Tuning an antibody against a PE-PGRS family protein

The surface this antibody covers is mostly helix, with a few loop residues at its edge, and it mixes acidic and basic side chains with aromatic and aliphatic ones. It belongs to a PE-PGRS family protein from Pseudonocardiaceae, and the sequence used here may be just one domain. Every structure and effect on binding below is a computer model's best guess, and none has been measured.

The target: MGIRYTGPYAQQVDDHEGHAARKLADGTVSAGWTEETSSLQGFVASCSCGWRGDGEHPATEAGREGAEGQWSTEHLGPLIEAARATWDSWPEELVGLARYVRDRVQAQDAAEALRVLDQMVADVDYRRRTVTLLAAQQEPPA

The starting antibody Fv, with its heavy and light chains: VH: QVQLQESGPGLVKPSETLSLTCAVSGHSISSGYGWGWIRQPPGRGLEWIGSIYHSGPPVTNPSLKSRATISVDTSKNQFSLKLNSVTAADTAVYYCARLQYPGLSGHYWGQGTLVTVSS VL: DIQLTQSPSFLSASVGDRVTIICRASQGIYNRLAWYQQKPGKAPKLLIYAASSLHSGVPSRFSGSGSGTEFTLTISSLQPEDFATYYCQQDFLGRWTFGQGTKVEIK

Predicted structure:
């Protein structure tokens, strides 16, 4: 079975599931299928999105864990960093939008002020849904 | 996997309405993403037509002077473009795209569909 | 509205060259700038978002920098598959604009 990320920003990578895809003696690579068709040669780091890591890991438990680690480090990590970066820029961007709205109000351009306010509401709502998902992950099981 | 597919007539007569639909698969259209229409006249650059964000009103390019209407049908997991009163200048390849919010870039694009405006 | 101007509009280069494309905005847009690659007959492909963040699956030879009004896309060592047209795009005020494009061709 695949592995999924459950930490910060998980909702921004919810379409990524990591696999130690099985490489068989006949050269085929299977994401989580059985080994019934031929003997297992090793594992290839893979993602449900179609990403595949370079190289092959031994046909051992350590090799399977190595493939999962390669997925985490080489594929998932950059995606999480990208998600984090959008949060880091958000306060400054929000201030910029607020200044623009203030300037439109001062210029008596109500239509443009409202349009950008609607954009800000949508952005805050997106952020709220993201935090709501984080809060749900922190609740104890029932 | 997210996939987007444009559909609609490839030929539209001048002064009529261009109507396109983008079918979305692999993700719900009501998730926290944006959805956009972009066009490209043959041999020319990209032009944004408009976008709609999950919880926000649609926004369209002012250069189209209210000729463009974007709508969403959540029951069919589709979004649509109508462009009124077309001329030969509206001949272009039309793309639909999923937009990542915030930072608002097109992560997934349809293959594009050529719409020719001709008598 | 916010205008983006790319320079150069056309670039002739060889495999292995370092390529730099500049995008200038008519007003400050913070880091709300993306870069796309487009090959003939294909949809644009996202390379860089938020000025400098590399999109998943994009080779590390691509990098973006800048903020405010001036932004740069750099290809550190041009590969045969990198001959394409490149566009910058912004949406700081909720409306997109694209640069006019930069065509990179083989020298």
């Amino acid at each position: 079975m695949g592995i999924r990320y459950t930490g910060p920003y998980a909702q921004q990578v919810d379409d990524h599931e990591g696999h130690a895809a099985r490489k068989l003696a006949d050269g085929t690579v299977s994401a989580g299928w059985t080994e019934e068709t031929s003997s297992l040669q090793g594992f290839v780091a893979s993602c449900s999105c179609g990403w595949r890591g370079d190289g092959e890991h031994p046909a051992t438990e350590a090799g399977r864990e190595g493939a999962e680690g390669q997925w985490s480090t080489e594929h998932l990590g950059p995606l999480i960093e990208a998600a984090r970066a959008t949060w880091d820029s958000w306060p400054e961007e929000l201030v910029g939008l607020a200044r623009y709205v203030r300037d439109r109000v001062q210029a008596q351009d109500a239509a443009e002020a409202l349009r950008v306010l609607d954009q800000m509401v949508a952005d805050v709502d997106y952020r709220r849904r993201t935090v709501t998902l984080l809060a749900a992950q922190q609740e104890p099981p029932a | 996997q997210v996939q987007l597919q444009e559909s609609g007539p490839g030929l539209v007569k001048p002064s009529e309405t261009l109507s396109l639909t983008c079918a979305v698969s692999g993700h719900s259209i009501s998730s926290g993403y944006g959805w956009g229409w972009i066009r490209q006249p043959p041999g020319r650059g990209l032009e944004w037509i408009g976008s709609i964000y999950h919880s926000g009103p649609p926004v369209t390019n002012p250069s189209l002077k209210s000729r463009a209407t974007i709508s969403v049908d959540t029951s069919k997991n589709q979004f649509s473009l109508k462009l009124n009163s077309v001329t030969a200048a509206d001949t272009a390849v039309y793309y639909c795209a999923r937009l990542q919010y915030p930072g608002l870039s097109g992560h997934y694009w349809g293959q594009g569909t050529l719409v020719t405006v001709s008598s | 509205d916010i205008q983006l101007t790319q320079s150069p509009s056309f670039l002739s280069a060889s495999v292995g060259d370092r390529v730099t494309i500049i995008c200038r905005a008519s007003q400050g847009i913070y880091n709300r700038l993306a870069w796309y690659q487009q090959k003939p007959g294909k949809a644009p492909k996202l390379l860089i978002y938020a000025a400098s963040s590399l999109h998943s699956g994009v080779p590390s030879r691509f990098s973006g920098s800048g903020s405010g009004t001036e932004f740069t896309l750099t290809i550190s060592s041009l590969q045969p598959e990198d001959f394409a047209t490149y566009y910058c795009q912004q949406d700081f005020l909720g409306r997109w604009t694209f640069g006019q494009g930069t065509k990179v061709e083989i020298k």

Residues are numbered sequentially along each chain, without an antibody numbering scheme, and antibody residues are marked heavy or light. At the start, heavy Y101 and P102 lie against target Y126, while the light chain spans the target from A82 to Q119. Each trial makes one replacement in the baseline, meaning the best design so far.

Heavy G32, in CDR-H1, only grazes target Y126 and R129. Is the G32Y variant a poorer binder than the baseline? No, it is predicted to be a better one, and it becomes the baseline. The tyrosine rests against target Q11, Y126 and R129. Glycine has no side chain to offer these neighbours, so the ring probably helps by filling open space between them.

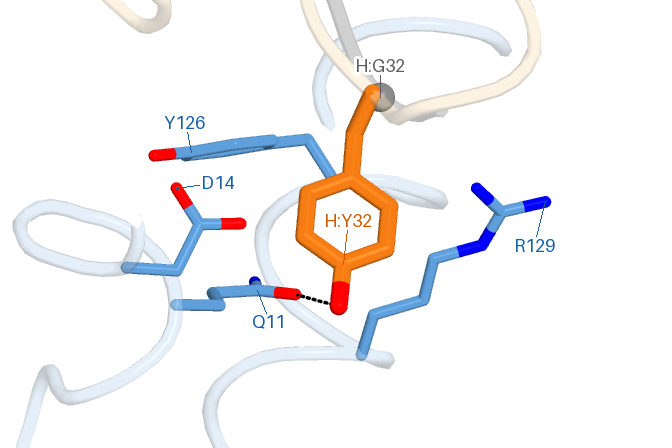
Heavy G32Y with target Q11, D14, Y126 and R129, showing the old side chain in gray, the new one in orange and target residues in blue. Each close-up shows one of several predicted models, with close polar atoms joined by dashes; the discussion ignores those that don't recur across predictions.

Heavy Y101, in CDR-H3, lies against target A122, D123 and Y126, with a backbone hydrogen bond to Y126. Is it fair to say that Y101F outperforms the baseline? No, predicted performance is on par, and the tyrosine stays. Phenylalanine touches the same residues, though the backbone bond drops out. The ring common to both side chains seems to do most of the work.

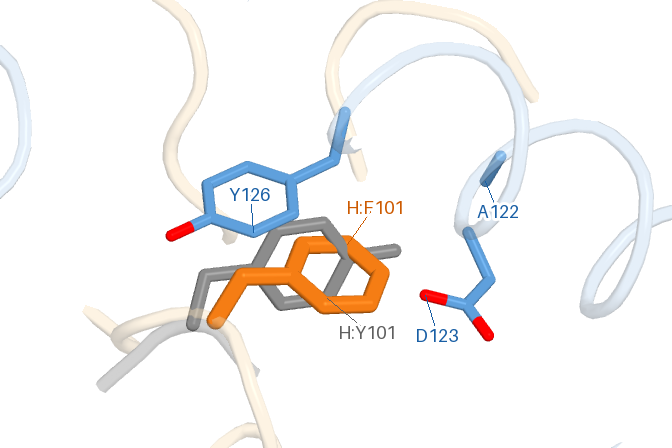
Heavy Y101F with target A122, D123 and Y126.

Light G94, in CDR-L3, makes a backbone hydrogen bond to target Q119. Does G94Q make the antibody stick better? No, it is predicted to make binding worse, so the glycine stays. The glutamine leans on Q119 and light L93 reaches target V116, but the hydrogen bond is gone. Glycine allows backbone shapes that other residues find awkward, which may be what permits that bond.

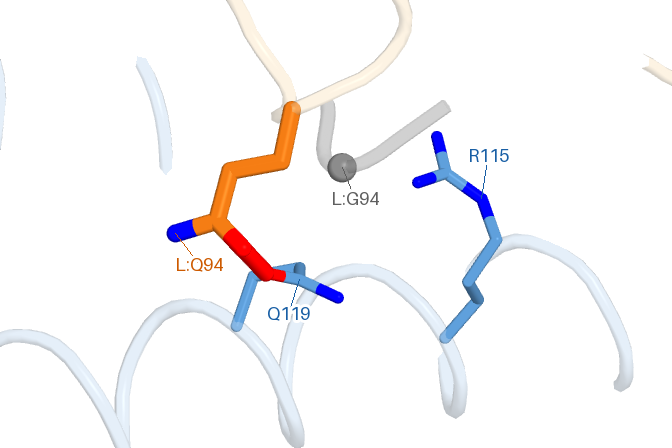
Light G94Q with target R115 and Q119.

Heavy Y33, in CDR-H1, hydrogen bonds to target D14. Does Y33L give a poorer binder? No, the model expects an equivalent one, and the baseline is unchanged. Leucine cannot make that bond and only brushes target Q11, and heavy P102 loses touch with target R127. However, heavy H27 picks up a hydrogen bond to D14 and heavy Y108 settles against target D15, which may offset the losses.

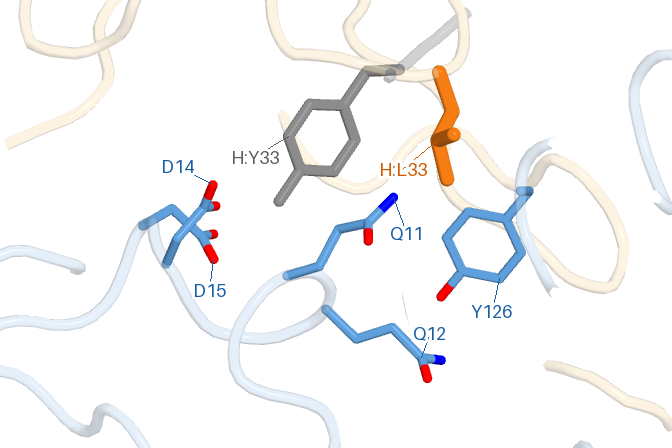
Heavy Y33L with target Q11, Q12, D14, D15 and Y126.

Heavy G103, in CDR-H3, has no lasting contact with the target. Would G103L outperform the baseline? Yes, it does in the prediction, and it is carried forward alongside heavy G32Y. The leucine sits against target T86, which heavy P102 also touches. Threonine carries a methyl group that suits a nonpolar partner, so the gain plausibly comes from covering more of that surface.

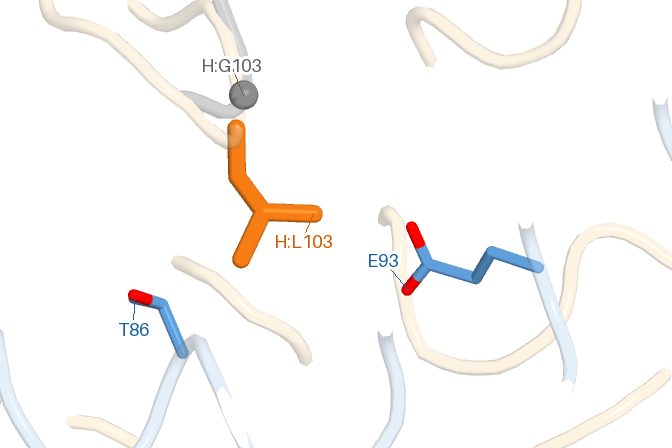
Heavy G103L with target T86 and E93.

Light R32, in CDR-L1, lies against target E93 and forms a salt bridge with it. Does R32S improve binding? No, predicted binding gets worse, and the arginine is kept. Serine is short and uncharged, and hardly reaches E93. Other contacts appear, from heavy V59 to target R115, light N31 to target S89 and light F92 to target G96, but they apparently cannot make up for the lost charge pair.

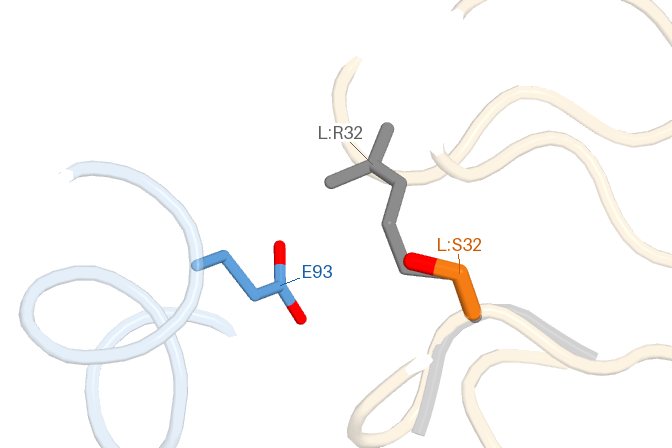
Light R32S with target E93.

Heavy Y108, in CDR-H3, hydrogen bonds to target D15. Is the Y108R variant a poorer binder than the baseline? No, it is modelled as an equivalent binder, and the tyrosine remains. The arginine forms a salt bridge with D15. Trading one polar bond for another may gain little, since charged groups give up favorable contacts with water in order to pair.

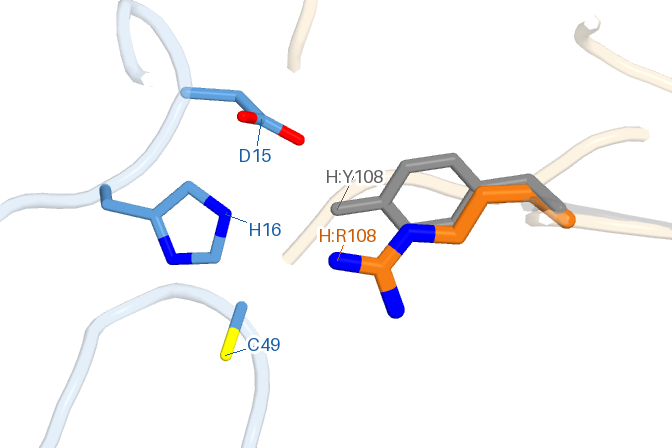
Heavy Y108R with target D15, H16 and C49.

In the current baseline, heavy Y33 hydrogen bonds to the backbone of target Q11, and both touches and hydrogen bonds to target D14. Can we say that Y33K outperforms it? Yes, the variant is predicted to bind better and becomes the baseline. Lysine keeps the bond to Q11 and makes a salt bridge with D14. Meanwhile heavy H27 meets target D15, and heavy Y101 gains contact with target D123 and a hydrogen bond to its backbone. Since leucine broke even here, the likely advantage is the positive charge beside an aspartate, perhaps helped by those neighbouring shifts.

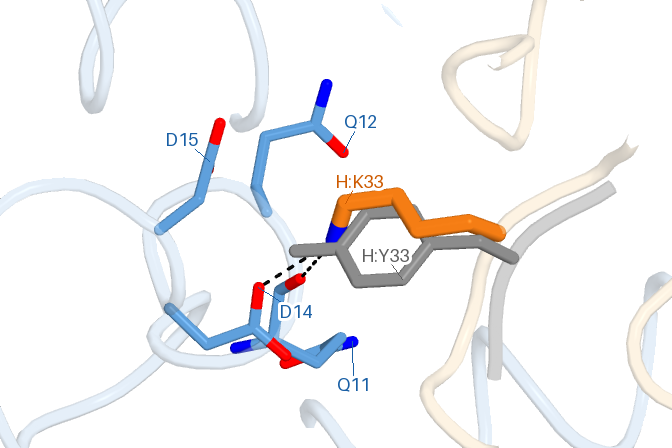
Heavy Y33K with target Q11, Q12, D14 and D15.

Heavy Y101 now lies against target A122, D123 and Y126, bonding to the D123 backbone and, through its own backbone, to target Q12 and Y126. Does Y101F make this version stick better? No, computed binding stays roughly where it was, and the baseline holds. Phenylalanine preserves the packing and the bond to Q12 but loses the bonds to D123 and Y126, while heavy V2 comes to touch target D15. In both settings, the ring appears to matter more than the hydroxyl.

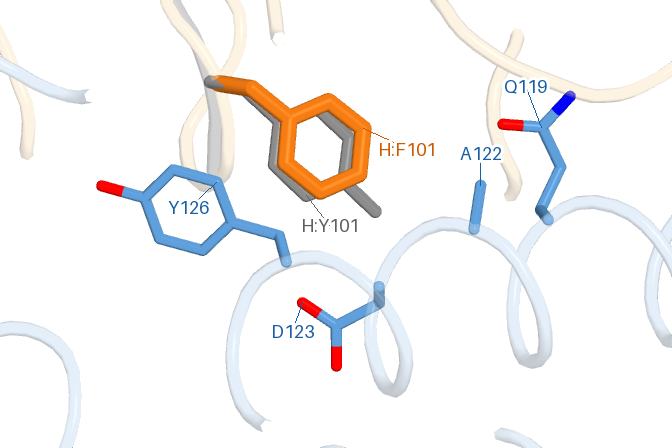
Heavy Y101F with target Q119, A122, D123 and Y126.

Light G94 still has its backbone hydrogen bond to target Q119. Does G94Q make a poorer binder of the present baseline? No, this time the prediction is for an equivalent binder, and the glycine is retained. As before, the glutamine trades the bond for side-chain contact with Q119, and light L93 reaches target V116. The contacts do not explain the differing outcomes, so that bond cannot be called essential.

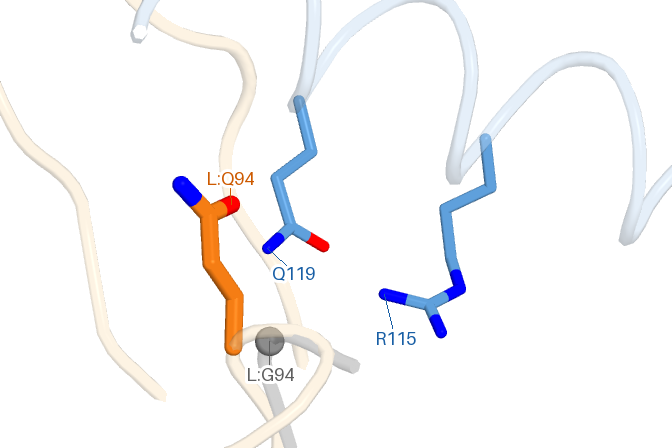
Light G94Q with target R115 and Q119.

Heavy S31, in CDR-H1, makes only glancing contact with target D14. Does S31G outperform the baseline? No, the two are predicted to be on par, so the serine stays. Glycine has no stable contact with the target. Heavy H27 also lets go of target D15, and heavy Y101 loses its contact with target A122 and its bond to the D123 backbone. Neither the serine nor these contacts seem to carry much weight.

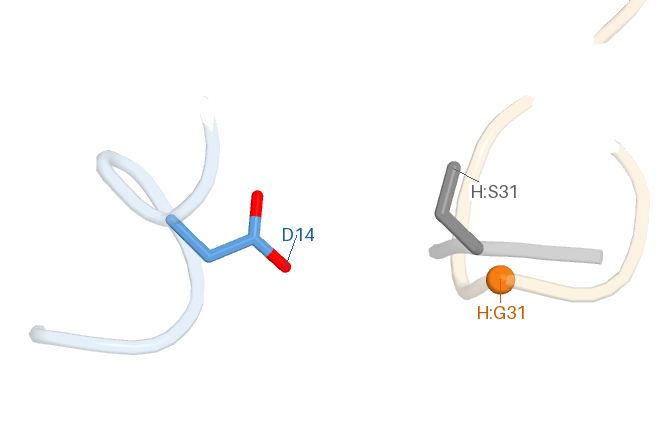
Heavy S31G with target D14.

Heavy G34, also in CDR-H1, makes no persistent contact with the target. Does G34A help the antibody hold on? No, expected binding is about the same, and the replacement is not kept. Alanine does not engage the target either. The same heavy H27 and Y101 contacts disappear as with heavy S31G, while light L93 gains target V116. The added methyl group probably sits too far from the target to help.

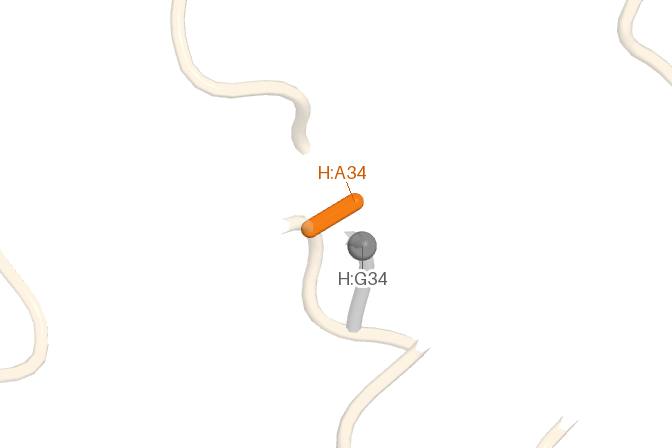
Heavy G34A, with no target residue near enough to be drawn.

Light R32 continues to rest on target E93 and form a salt bridge with it. Is R32S a poorer binder when made in this baseline? Yes, it is predicted to be poorer, and the arginine stays. Serine again scarcely meets E93, and this time no contacts are gained elsewhere. The same result in two settings suggests that the arginine's reach and charge matter here.

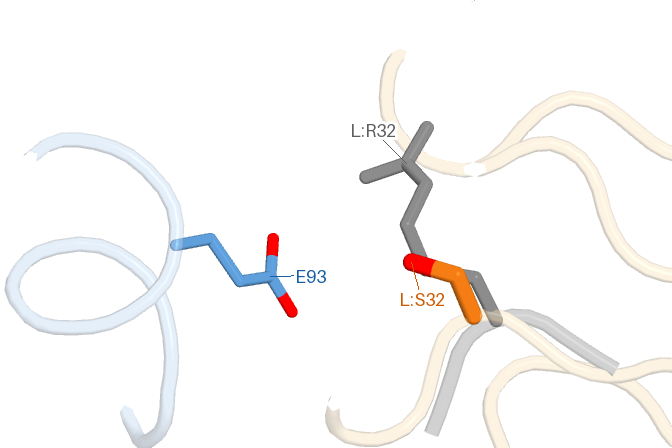
Light R32S with target E93.

Light R95, in CDR-L3, forms a salt bridge with target E112 but also lies against the like-charged target R115. Is it fair to say that R95T outperforms the baseline? No, modelled performance is on par, and the baseline stands. Threonine loses the bridge and only skims R115. Heavy Y32 also loses contact with target Y126, and heavy Y101 with target A122. Removing an attraction and a repulsion together may roughly cancel out.

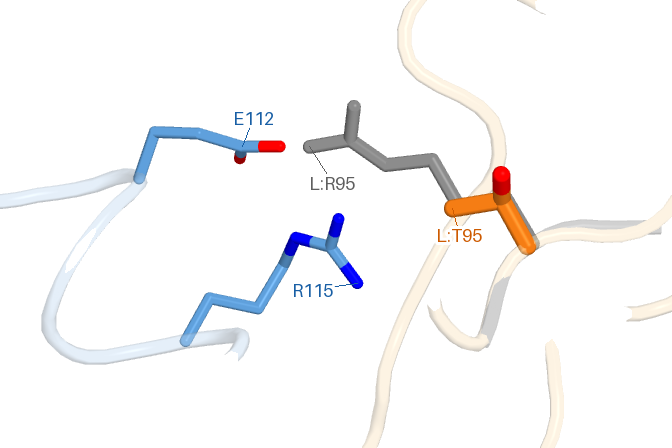
Light R95T with target E112 and R115.

Heavy P102, in CDR-H3, nestles against target T86, Y126 and R127. Does P102Y make the antibody stick better? No, it is predicted to make binding worse, and the proline is kept. The tyrosine touches T86, R127 and target D123 and hydrogen bonds to R127, but it misses Y126. Heavy Y101 loses its packing against D123, and heavy L103 comes away from T86. The larger ring probably crowds its neighbours, and the loop may also miss proline's rigidity.

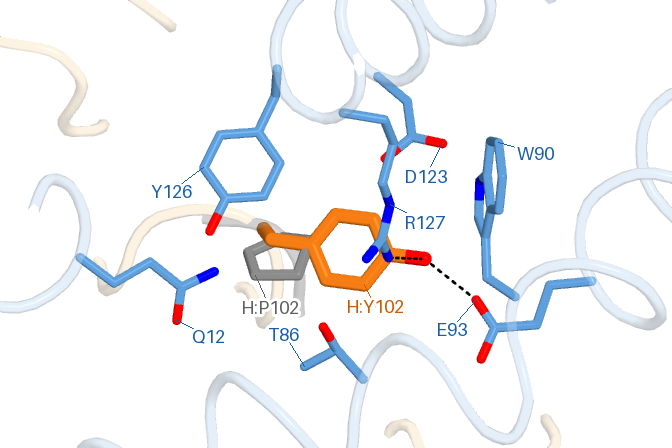
Heavy P102Y with target Q12, T86, W90, E93, D123, Y126 and R127.

The best design overall carries heavy G32Y, Y33K and G103L, with the light chain unchanged. It is predicted to bind far better than the starting antibody, although confidence in the modelled interface is only moderate.

Its sequences: VH: QVQLQESGPGLVKPSETLSLTCAVSGHSISSYKGWGWIRQPPGRGLEWIGSIYHSGPPVTNPSLKSRATISVDTSKNQFSLKLNSVTAADTAVYYCARLQYPLLSGHYWGQGTLVTVSS VL: DIQLTQSPSFLSASVGDRVTIICRASQGIYNRLAWYQQKPGKAPKLLIYAASSLHSGVPSRFSGSGSGTEFTLTISSLQPEDFATYYCQQDFLGRWTFGQGTKVEIK

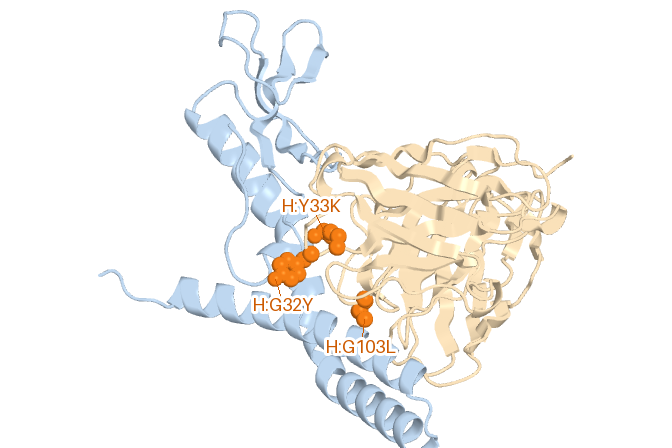
The whole final complex, with the target in pale blue, the antibody in pale orange and the side chains that differ from the start as orange spheres.

For this target, the predictions favor filling open space beside existing contacts: a tyrosine at heavy 32 against target Q11, Y126 and R129, and a leucine at heavy 103 against target T86. Between them, the target's Y126 region suits an aromatic ring at heavy 101, with or without a hydroxyl, and a compact proline at heavy 102.

They also favor long, positive side chains at heavy 33, facing target D14, and light 32, facing target E93. Not every salt bridge pays, since adding one at heavy 108 or removing one at light 95 leaves predicted binding about level. The changes to avoid are a bulky ring at heavy 102 and a short, neutral residue at light 32. Glycine is the safer choice at light 94, where glutamine at best breaks even.